Interviewer: What is the target, and where does the binder sit on it?

Designer: It is the toxin YhaV from Neisseria. A 92-residue minibinder lies against its helices and both ends of its chain, mainly through the binder's third helix. All structures and binding effects here are predicted by computation rather than measured.

Interviewer: The target sequence is: MPDSPMQINGYTIYEHECFTQQLDRLATTIESQKRSEKSSRSEETKLLERILDEIENIALNPDSPEYRLGKTLGSEYKFWRRAKFMGRYRLFFRYDSNSKIIILAWVNDSGTKRTYGGKNDAYTVFKKMLGNGNPPSDWTALLEVVSKE

The starting binder, our first baseline, is: SMEEKQKKLEEYAKIFKKMNEEELKKQLKIFEEKVKEYKELIEEAKAANGGDDNTPEVKELKAKLSLAYGVIRVIKYFLYGAMIERVNNEDQ

A model of the two together, with the target as the first chain:
């Protein structure tokens, strides 16, 4: 574990509430699974572990071409980035290399990892979230929201 | 200030890094109670001043609330790591 979870590889890491809520849901599910006496590692535990690993990978090089979306969310949202992992899981983020800031905005859960083209598809869901302004897409607005929390 | 808040969070991170899962859960409950208390105090302070949310008292309470939210995020970061390690040890 790094000495400070708010800084990794020189980047300051902020989390939007949409992202934090997903992690809270995962942690709650993992605790519930322990009470049901399941002995094998659940998908939720693998997902949480992988999300923590992906945050470190993103901080190593947030400008990597592997995170670029192109016009997948439409041209107005082309500056969003996402990490792809465990099949259909997507972690969406923004970054600024000048200020060394990364903002983690949202990650889908098992209910939204389904096949592309459906209303529960991660890209469809996140585009709707951006269209509703939560998270805000404008960098200044996004940074203001996450830095005040 | 944002820099002052960030410095305090880094100091908390050094403390929480040394805690086990049980200790971290206790800290989480403490700060969740602080959030609830600060929210109630903010509403009381606003009501006492005609709904004004820009008084020095309200501003100070909002700063405490903001810090408490940040501390909760730091606690959860270490708690997630401890939880994963515990579950992995039970399987492996």
């Amino acid at each position: 574990m790094p000495d400070s979870p708010m800084q990794i590889n020189g980047y300051t890491i902020y989390e939007h509430e949409c992202f934090t809520q997903q992690l809270d849901r995962l942690a709650t599910t993992i605790e519930s699974q322990k009470r049901s006496e399941k002995s094998s590692r659940s998908e939720e535990t693998k997902l949480l572990e992988r999300i923590l690993d992906e945050i470190e990978n993103i901080a190593l090089n947030p400008d990597s071409p592997e995170y670029r979306l192109g016009k997948t969310l439409g041209s107005e949202y082309k500056f969003w980035r996402r990490a792809k992992f465990m099949g259909r899981y997507r972690l969406f983020f923004r970054y600024d290399s000048n200020s060394k800031i990364i903002i983690l905005a949202w990650v889908n859960d098992s209910g939204t990892k389904r096949t592309y083209g459906g209303k529960n598809d991660a890209y469809t869901v996140f585009k709707k979230m951006l269209g509703n302004g939560n998270p805000p897409s404008d960098w200044t607005a996004l940074l203001e929201v996450v830095s005040k929390e | 200030s944002m820099e002052e808040k960030q410095k305090k969070l880094e100091e908390y991170a050094k403390i929480f890094k040394k805690m086990n899962e049980e200790e971290l859960k206790k800290q989480l409950k403490i700060f969740e109670e602080k959030v609830k208390e600060y929210k109630e105090l903010i509403e009381e302070a606003k009501a006492a001043n005609g709904g004004d949310d820009n008084t020095p008292e309200v501003k100070e309470l909002k700063a405490k609330l903001s810090l408490a939210y940040g501390v909760i995020r730091v606690i959860k970061y270490f708690l997630y790591g401890a939880m994963i390690e515990r579950v992995n040890n039970e399987d492996q």

Each variant builds on the baseline, the best design so far. Assume Val74Trp is introduced. Is binding predicted to drop?

Designer: No, it's predicted to rise. Val74, on helix 3, rests against the target's Pro5 and Met6. Tryptophan keeps both and reaches Ser4, while the binder's Tyr77 gains contacts with target Glu15 and Ile55. The benefit may come from the broader ring, its neighbour's new contacts, or both. Trp74 joins the baseline.

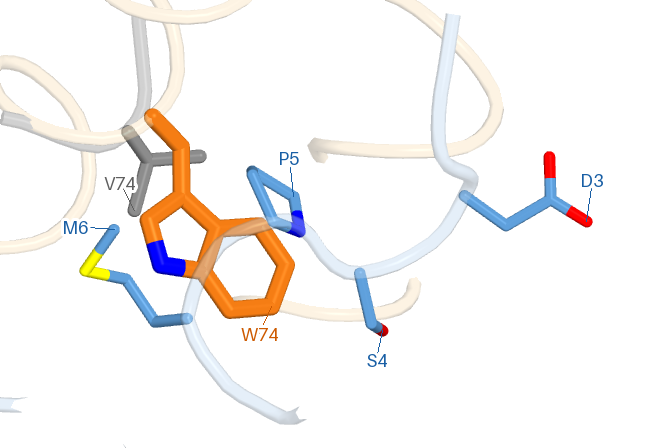
Val74Trp, with the old side chain gray, the new one orange, and target Asp3, Ser4, Pro5 and Met6 blue. Only one of the repeated predictions is pictured each time, with dashes for its possible hydrogen bonds; the discussion ignores those that don't recur across predictions.

Interviewer: In which direction does Gly81Tyr push binding?

Designer: Upward, in the prediction. This helix 3 glycine has no lasting contact, whereas tyrosine lies against the target's Met1, Pro2 and Leu52 and hydrogen-bonds to Glu56. The ring probably fills vacant hydrophobic space while its hydroxyl finds a polar partner. It is carried forward.

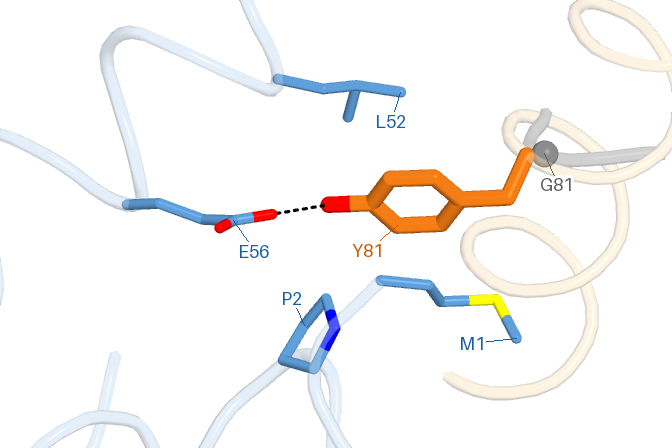
Gly81Tyr with target Met1, Pro2, Leu52 and Glu56.

Interviewer: Does the Arg73Lys variant represent an improvement?

Designer: No; predicted binding is neither better nor worse. Arg73, on helix 3, forms salt bridges with target Glu15 and Asp24. Lysine keeps only the Glu15 bridge, but touches Met6 and hydrogen-bonds to Thr20 on the target. The binder's Gln6 and Tyr80 lose hydrogen bonds. These exchanges apparently balance, and Arg73 stays.

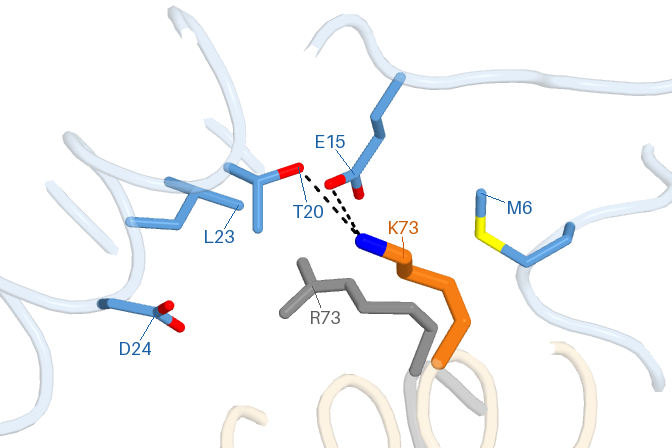
Arg73Lys with target Met6, Glu15, Thr20 and Asp24.

Interviewer: Suppose Asp91Gly is introduced. Is binding expected to fall?

Designer: No, it's expected to stay level. At the end of helix 3, Asp91 touches target Ser40 and Arg41, hydrogen-bonding to the latter's backbone. Glycine only grazes target Ser39, so those contacts seem to contribute little. The baseline is unchanged.

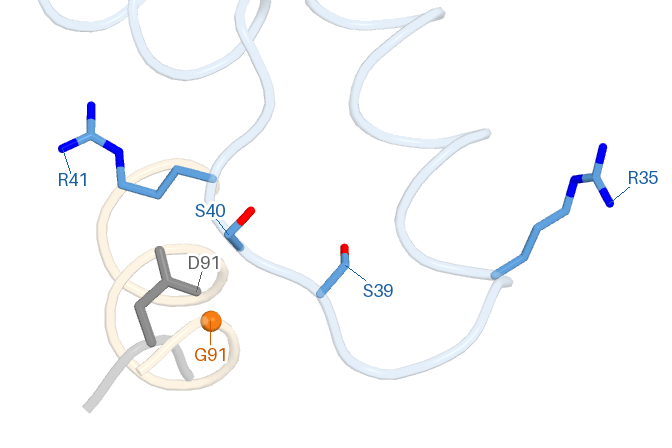
Asp91Gly with target Ser39, Ser40 and Arg41.

Interviewer: Which way does Gly70Asn move binding?

Designer: Nowhere; the prediction stays put. Gly70, on helix 3, just brushes target Glu149, and asparagine finds no stable partner for its amide. Glycine remains.

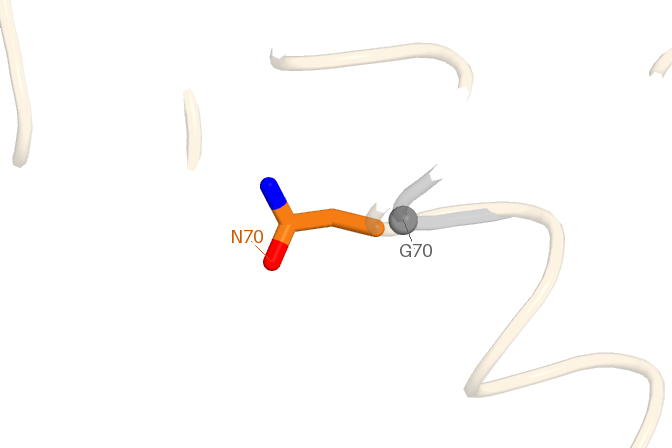
Gly70Asn, with no target residue near enough to draw.

Interviewer: Is Met2Leu + Val87Ile + Asn88Tyr an improvement?

Designer: Yes, a predicted improvement. On helix 1, Leu2 settles against target Ser147, which methionine only skims. Late in helix 3, Ile87 keeps target Thr45 and trades Arg41 for Ser40. Tyr88 gives up a hydrogen bond to target Arg41, but keeps one to Glu49 and adds packing there. The binder's Lys25 loses its salt bridge to target Glu31. Closer packing may outweigh the losses, though no single mutation can take the credit. All three enter the baseline.

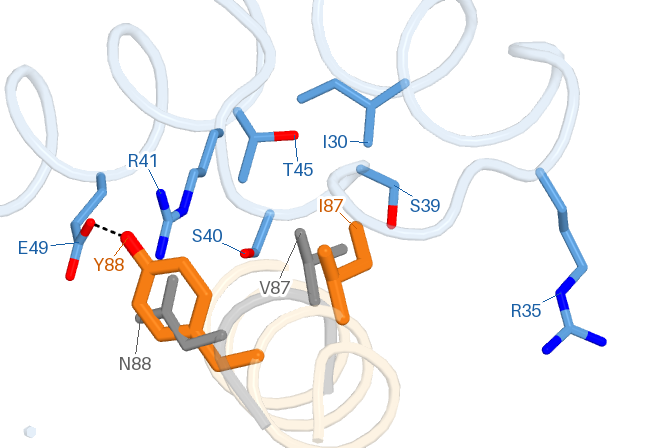
Val87Ile + Asn88Tyr with target Ser40, Arg41, Thr45 and Glu49.

Interviewer: Assume Tyr80Arg is introduced. Is binding predicted to drop?

Designer: Yes, it's predicted to drop sharply. Tyr80, on helix 3, nestles against the target's Leu23, Ala27, Leu48 and Leu52 and hydrogen-bonds to Asp24. Arginine gains a salt bridge to target Glu15 but retains only Leu23 and Leu52, and the binder's Arg73 loses its bridge to Asp24. A flexible, charged side chain is probably a poor substitute for a ring on this hydrophobic patch. Tyr80 stays.

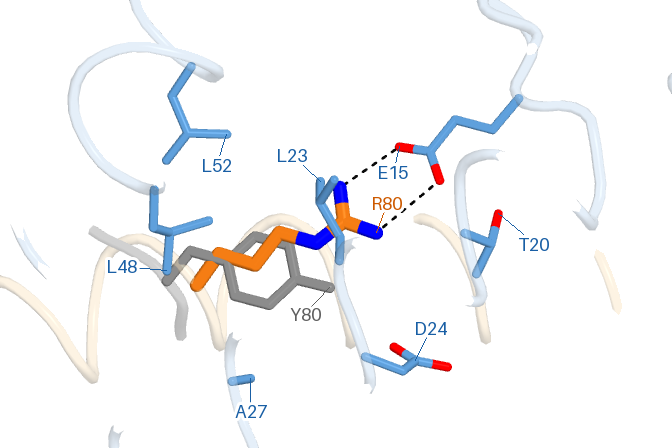
Tyr80Arg with target Glu15, Leu23, Asp24, Ala27, Leu48 and Leu52.

Interviewer: In which direction does Glu10Asn + Tyr69Arg push binding?

Designer: Neither way, as modelled. On helix 1, Asn10 turns a glancing contact with target Gln7 into a hydrogen bond. On helix 3, Arg69 leans on target Glu149 as tyrosine does, with no salt bridge despite the opposite charges. The binder's Lys5 loses its hydrogen bond to that residue's backbone, perhaps offsetting the gain. The pair is not kept.

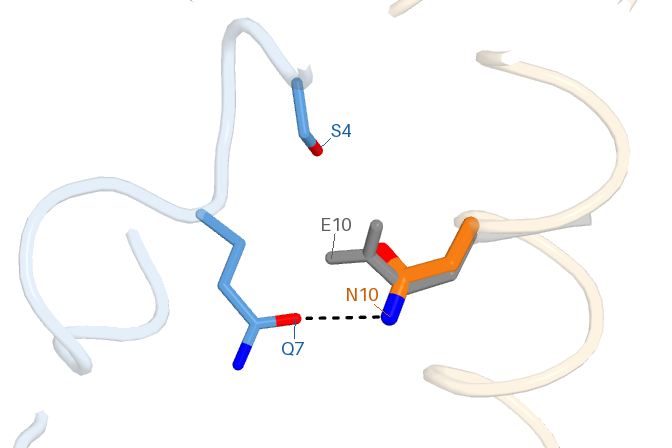
Glu10Asn with target Ser4 and Gln7.

Interviewer: Does Ile84Leu + Ile87Arg + Asp91Ala improve binding?

Designer: No, it is a large predicted regression. In the baseline, these helix 3 residues cover the target's Leu48, Glu49, Thr45 and Ser40. The variant cannot be placed reliably on the target, so there are no new contacts to explain it. Since position 91 tolerates glycine, alanine seems an unlikely cause. Arginine near the target's Lys34 and Arg41 might be repelled, but that is conjecture. The baseline holds.

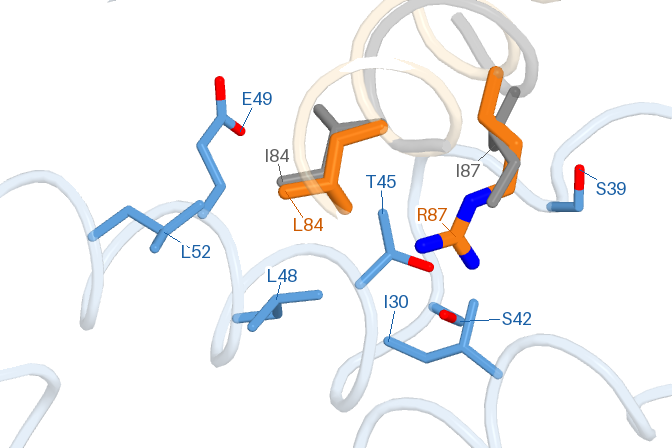
Ile84Leu + Ile87Arg laid onto the earlier design's pose, with target Ile30, Thr45, Leu48 and Glu49.

Interviewer: Take Ile84Leu alone. Is binding predicted to fall?

Designer: No, it's predicted to hold steady. Leucine covers target Leu48 and Glu49 as isoleucine does, so either hydrophobic shape appears to fit. That points suspicion for the previous result toward Arg87, or the combination. The baseline keeps Ile84.

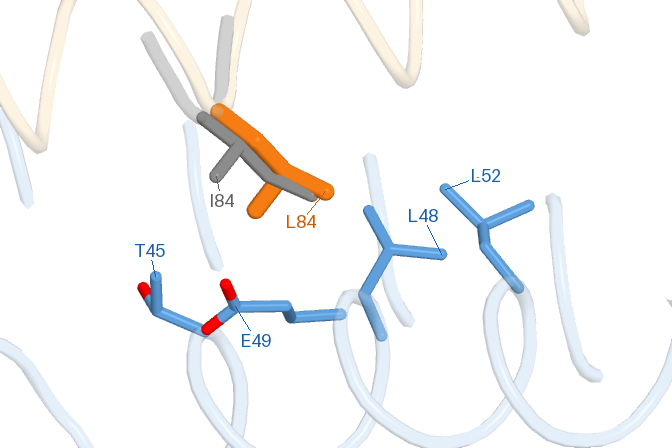
Ile84Leu with target Thr45, Leu48, Glu49 and Leu52.

Interviewer: Where does Gln6Asn + Ser66Ala + Arg73Lys + Tyr88Lys take binding?

Designer: Nowhere, by the prediction. The shorter Asn6, on helix 1, loses a hydrogen bond to target Gln7, and Ala66, on helix 3, loses one to the backbone of target Lys148. Lys73 trades its position's salt bridges for a hydrogen bond to the backbone of target Glu15. Lys88 pairs with target Glu49 but sits near the like-charged Arg41. The contacts don't readily explain why these losses cost so little. None is adopted.

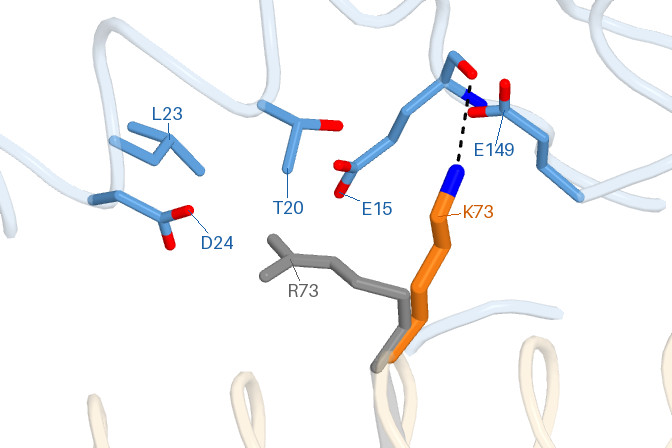
Arg73Lys with target Glu15, Thr20, Asp24 and Glu149.

Interviewer: Is the Tyr69Arg + Arg73Lys variant an improvement?

Designer: No; computed binding is about the same. Arg69 again rests on target Glu149, and Lys73 now pairs with that glutamate instead of Glu15 and Asp24. A positive charge here seems to have a choice of acidic partners. The baseline stands.

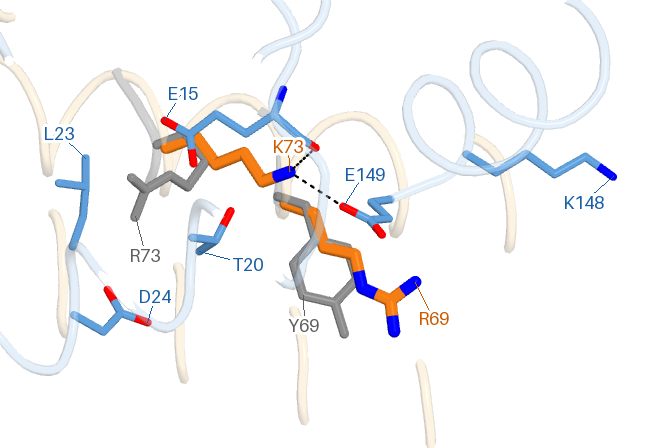
Tyr69Arg + Arg73Lys with target Glu15, Asp24, Lys148 and Glu149.

Interviewer: With Gln6His, is binding expected to drop?

Designer: No, it's expected to stay level. Histidine gives up the hydrogen bond to target Gln7 and lays its ring against Thr12, apparently an even trade. It is not carried forward.

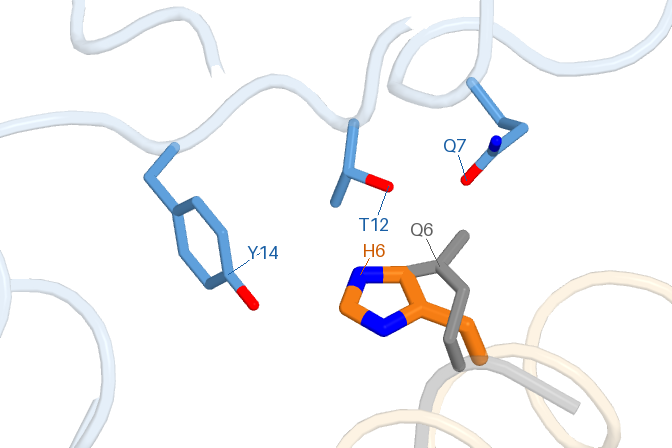
Gln6His with target Gln7, Thr12 and Tyr14.

Interviewer: Which way does the reversion Tyr88Asn push binding?

Designer: Predicted binding stays put. Asparagine hydrogen-bonds to target Arg41 and Glu49 again, and the binder's Lys25 regains its salt bridge, while its Lys5, Ile87 and Asp91 lose contacts. This suggests the earlier triple mutation owes its gain more to Leu2, Ile87 or both. Tyr88 remains in the baseline.

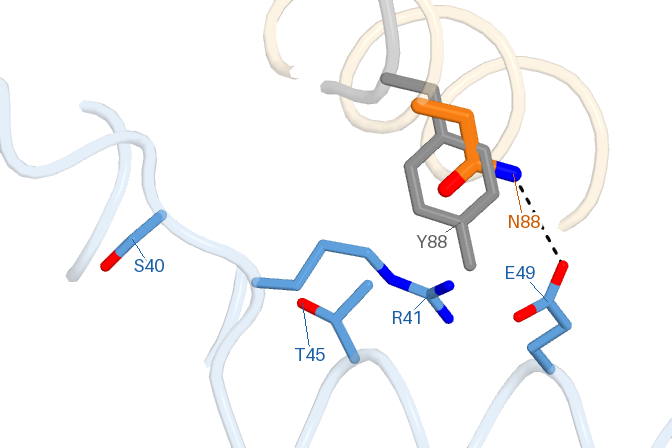
Tyr88Asn with target Ser40, Arg41, Thr45 and Glu49.

Interviewer: Does Glu10Asn + Trp74Val + Tyr77Met + Ile84Leu represent an improvement?

Designer: Yes, an improvement in predicted binding. Val74 touches target Pro5 and Met6, where tryptophan by now touches Ser4 and Met6. Met77 keeps only target Pro5 and Leu52 from tyrosine's wider footprint, and Leu84 adds target Thr45. Asn10 makes only faint contact, but its helix 1 neighbours Gln6 and Ala13 now meet target Thr12 and Ser4, respectively. Smaller side chains on helix 3 may let helix 1 settle closer, though the individual contributions are unresolved. All four are kept.

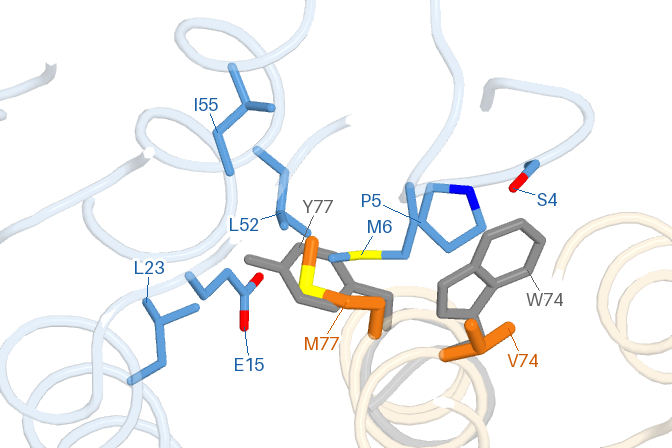
Trp74Val + Tyr77Met with target Ser4, Pro5, Met6, Glu15 and Leu52.

Interviewer: Assume Gln6Val + Leu61Ala is introduced. Is binding predicted to drop?

Designer: No, it's predicted to rise. Val6 loses the hydrogen bond to target Gln7 but stays against Thr12. Nearby, the binder's Leu9 reaches target Met6, and Asn10 hydrogen-bonds to target Ser4. Position 61, on helix 3, has no persistent target contact before or after. Compact valine may seat helix 1 better, but an indirect effect of alanine is also possible. Both join the baseline.

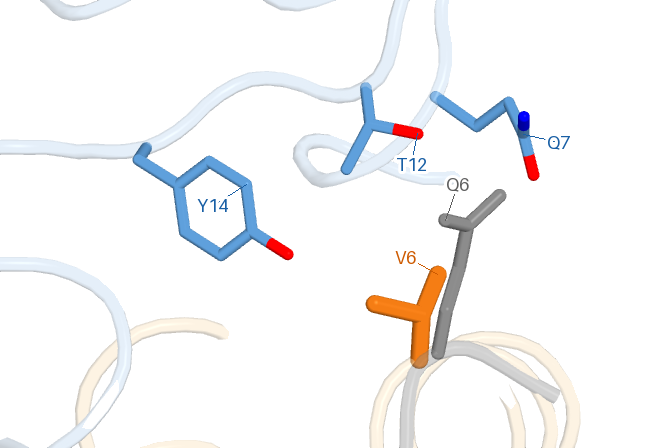
Gln6Val with target Gln7, Thr12 and Tyr14.

Interviewer: Which design comes out best overall?

Designer: That one, with a confidently modelled interface and far better predicted binding than the start. It carries Met2Leu + Gln6Val + Glu10Asn + Leu61Ala + Tyr77Met + Gly81Tyr + Ile84Leu + Val87Ile + Asn88Tyr.

Its sequence is: SLEEKVKKLNEYAKIFKKMNEEELKKQLKIFEEKVKEYKELIEEAKAANGGDDNTPEVKEAKAKLSLAYGVIRVIKMFLYYAMLERIYNEDQ

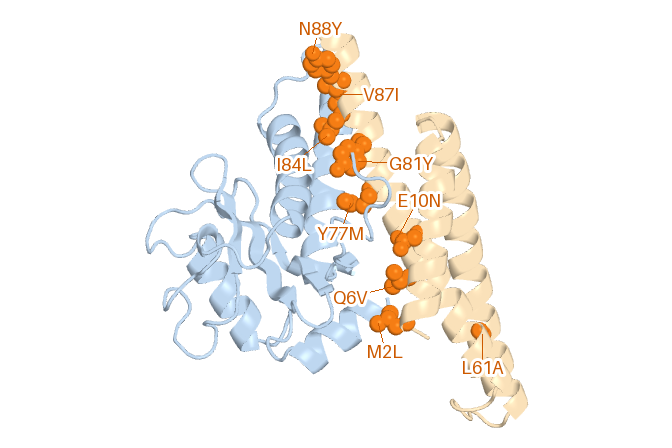
The final complex, with the target pale blue, the binder pale orange and side chains that differ from the start as orange spheres.

Interviewer: So what does this target want from a binder?

Designer: The predictions favor an aromatic centre on helix 3. Tyr80 covers the target's Leu23, Ala27, Leu48 and Leu52, while Tyr81 covers its Met1, Pro2 and Leu52, and each hydrogen-bonds to an acidic residue. Around them, they favor hydrophobic side chains at binder positions 74, 77, 84 and 87, best judged together, since tryptophan helps at 74 in one setting yet the best design has valine. Position 73 accepts arginine or lysine beside the target's acids.

On helix 1, the favored combination puts Leu2 against target Tyr14 and Ser147, Val6 against target Thr12, and polar Asn10 beside target Ser4 and Gln7. Binder positions 69, 70, 88 and 91 appear more forgiving.

The predictions argue against replacing Tyr80 with arginine and, less certainly, against arginine at 87. They also caution against chasing an extra salt bridge or hydrogen bond at the expense of hydrophobic packing.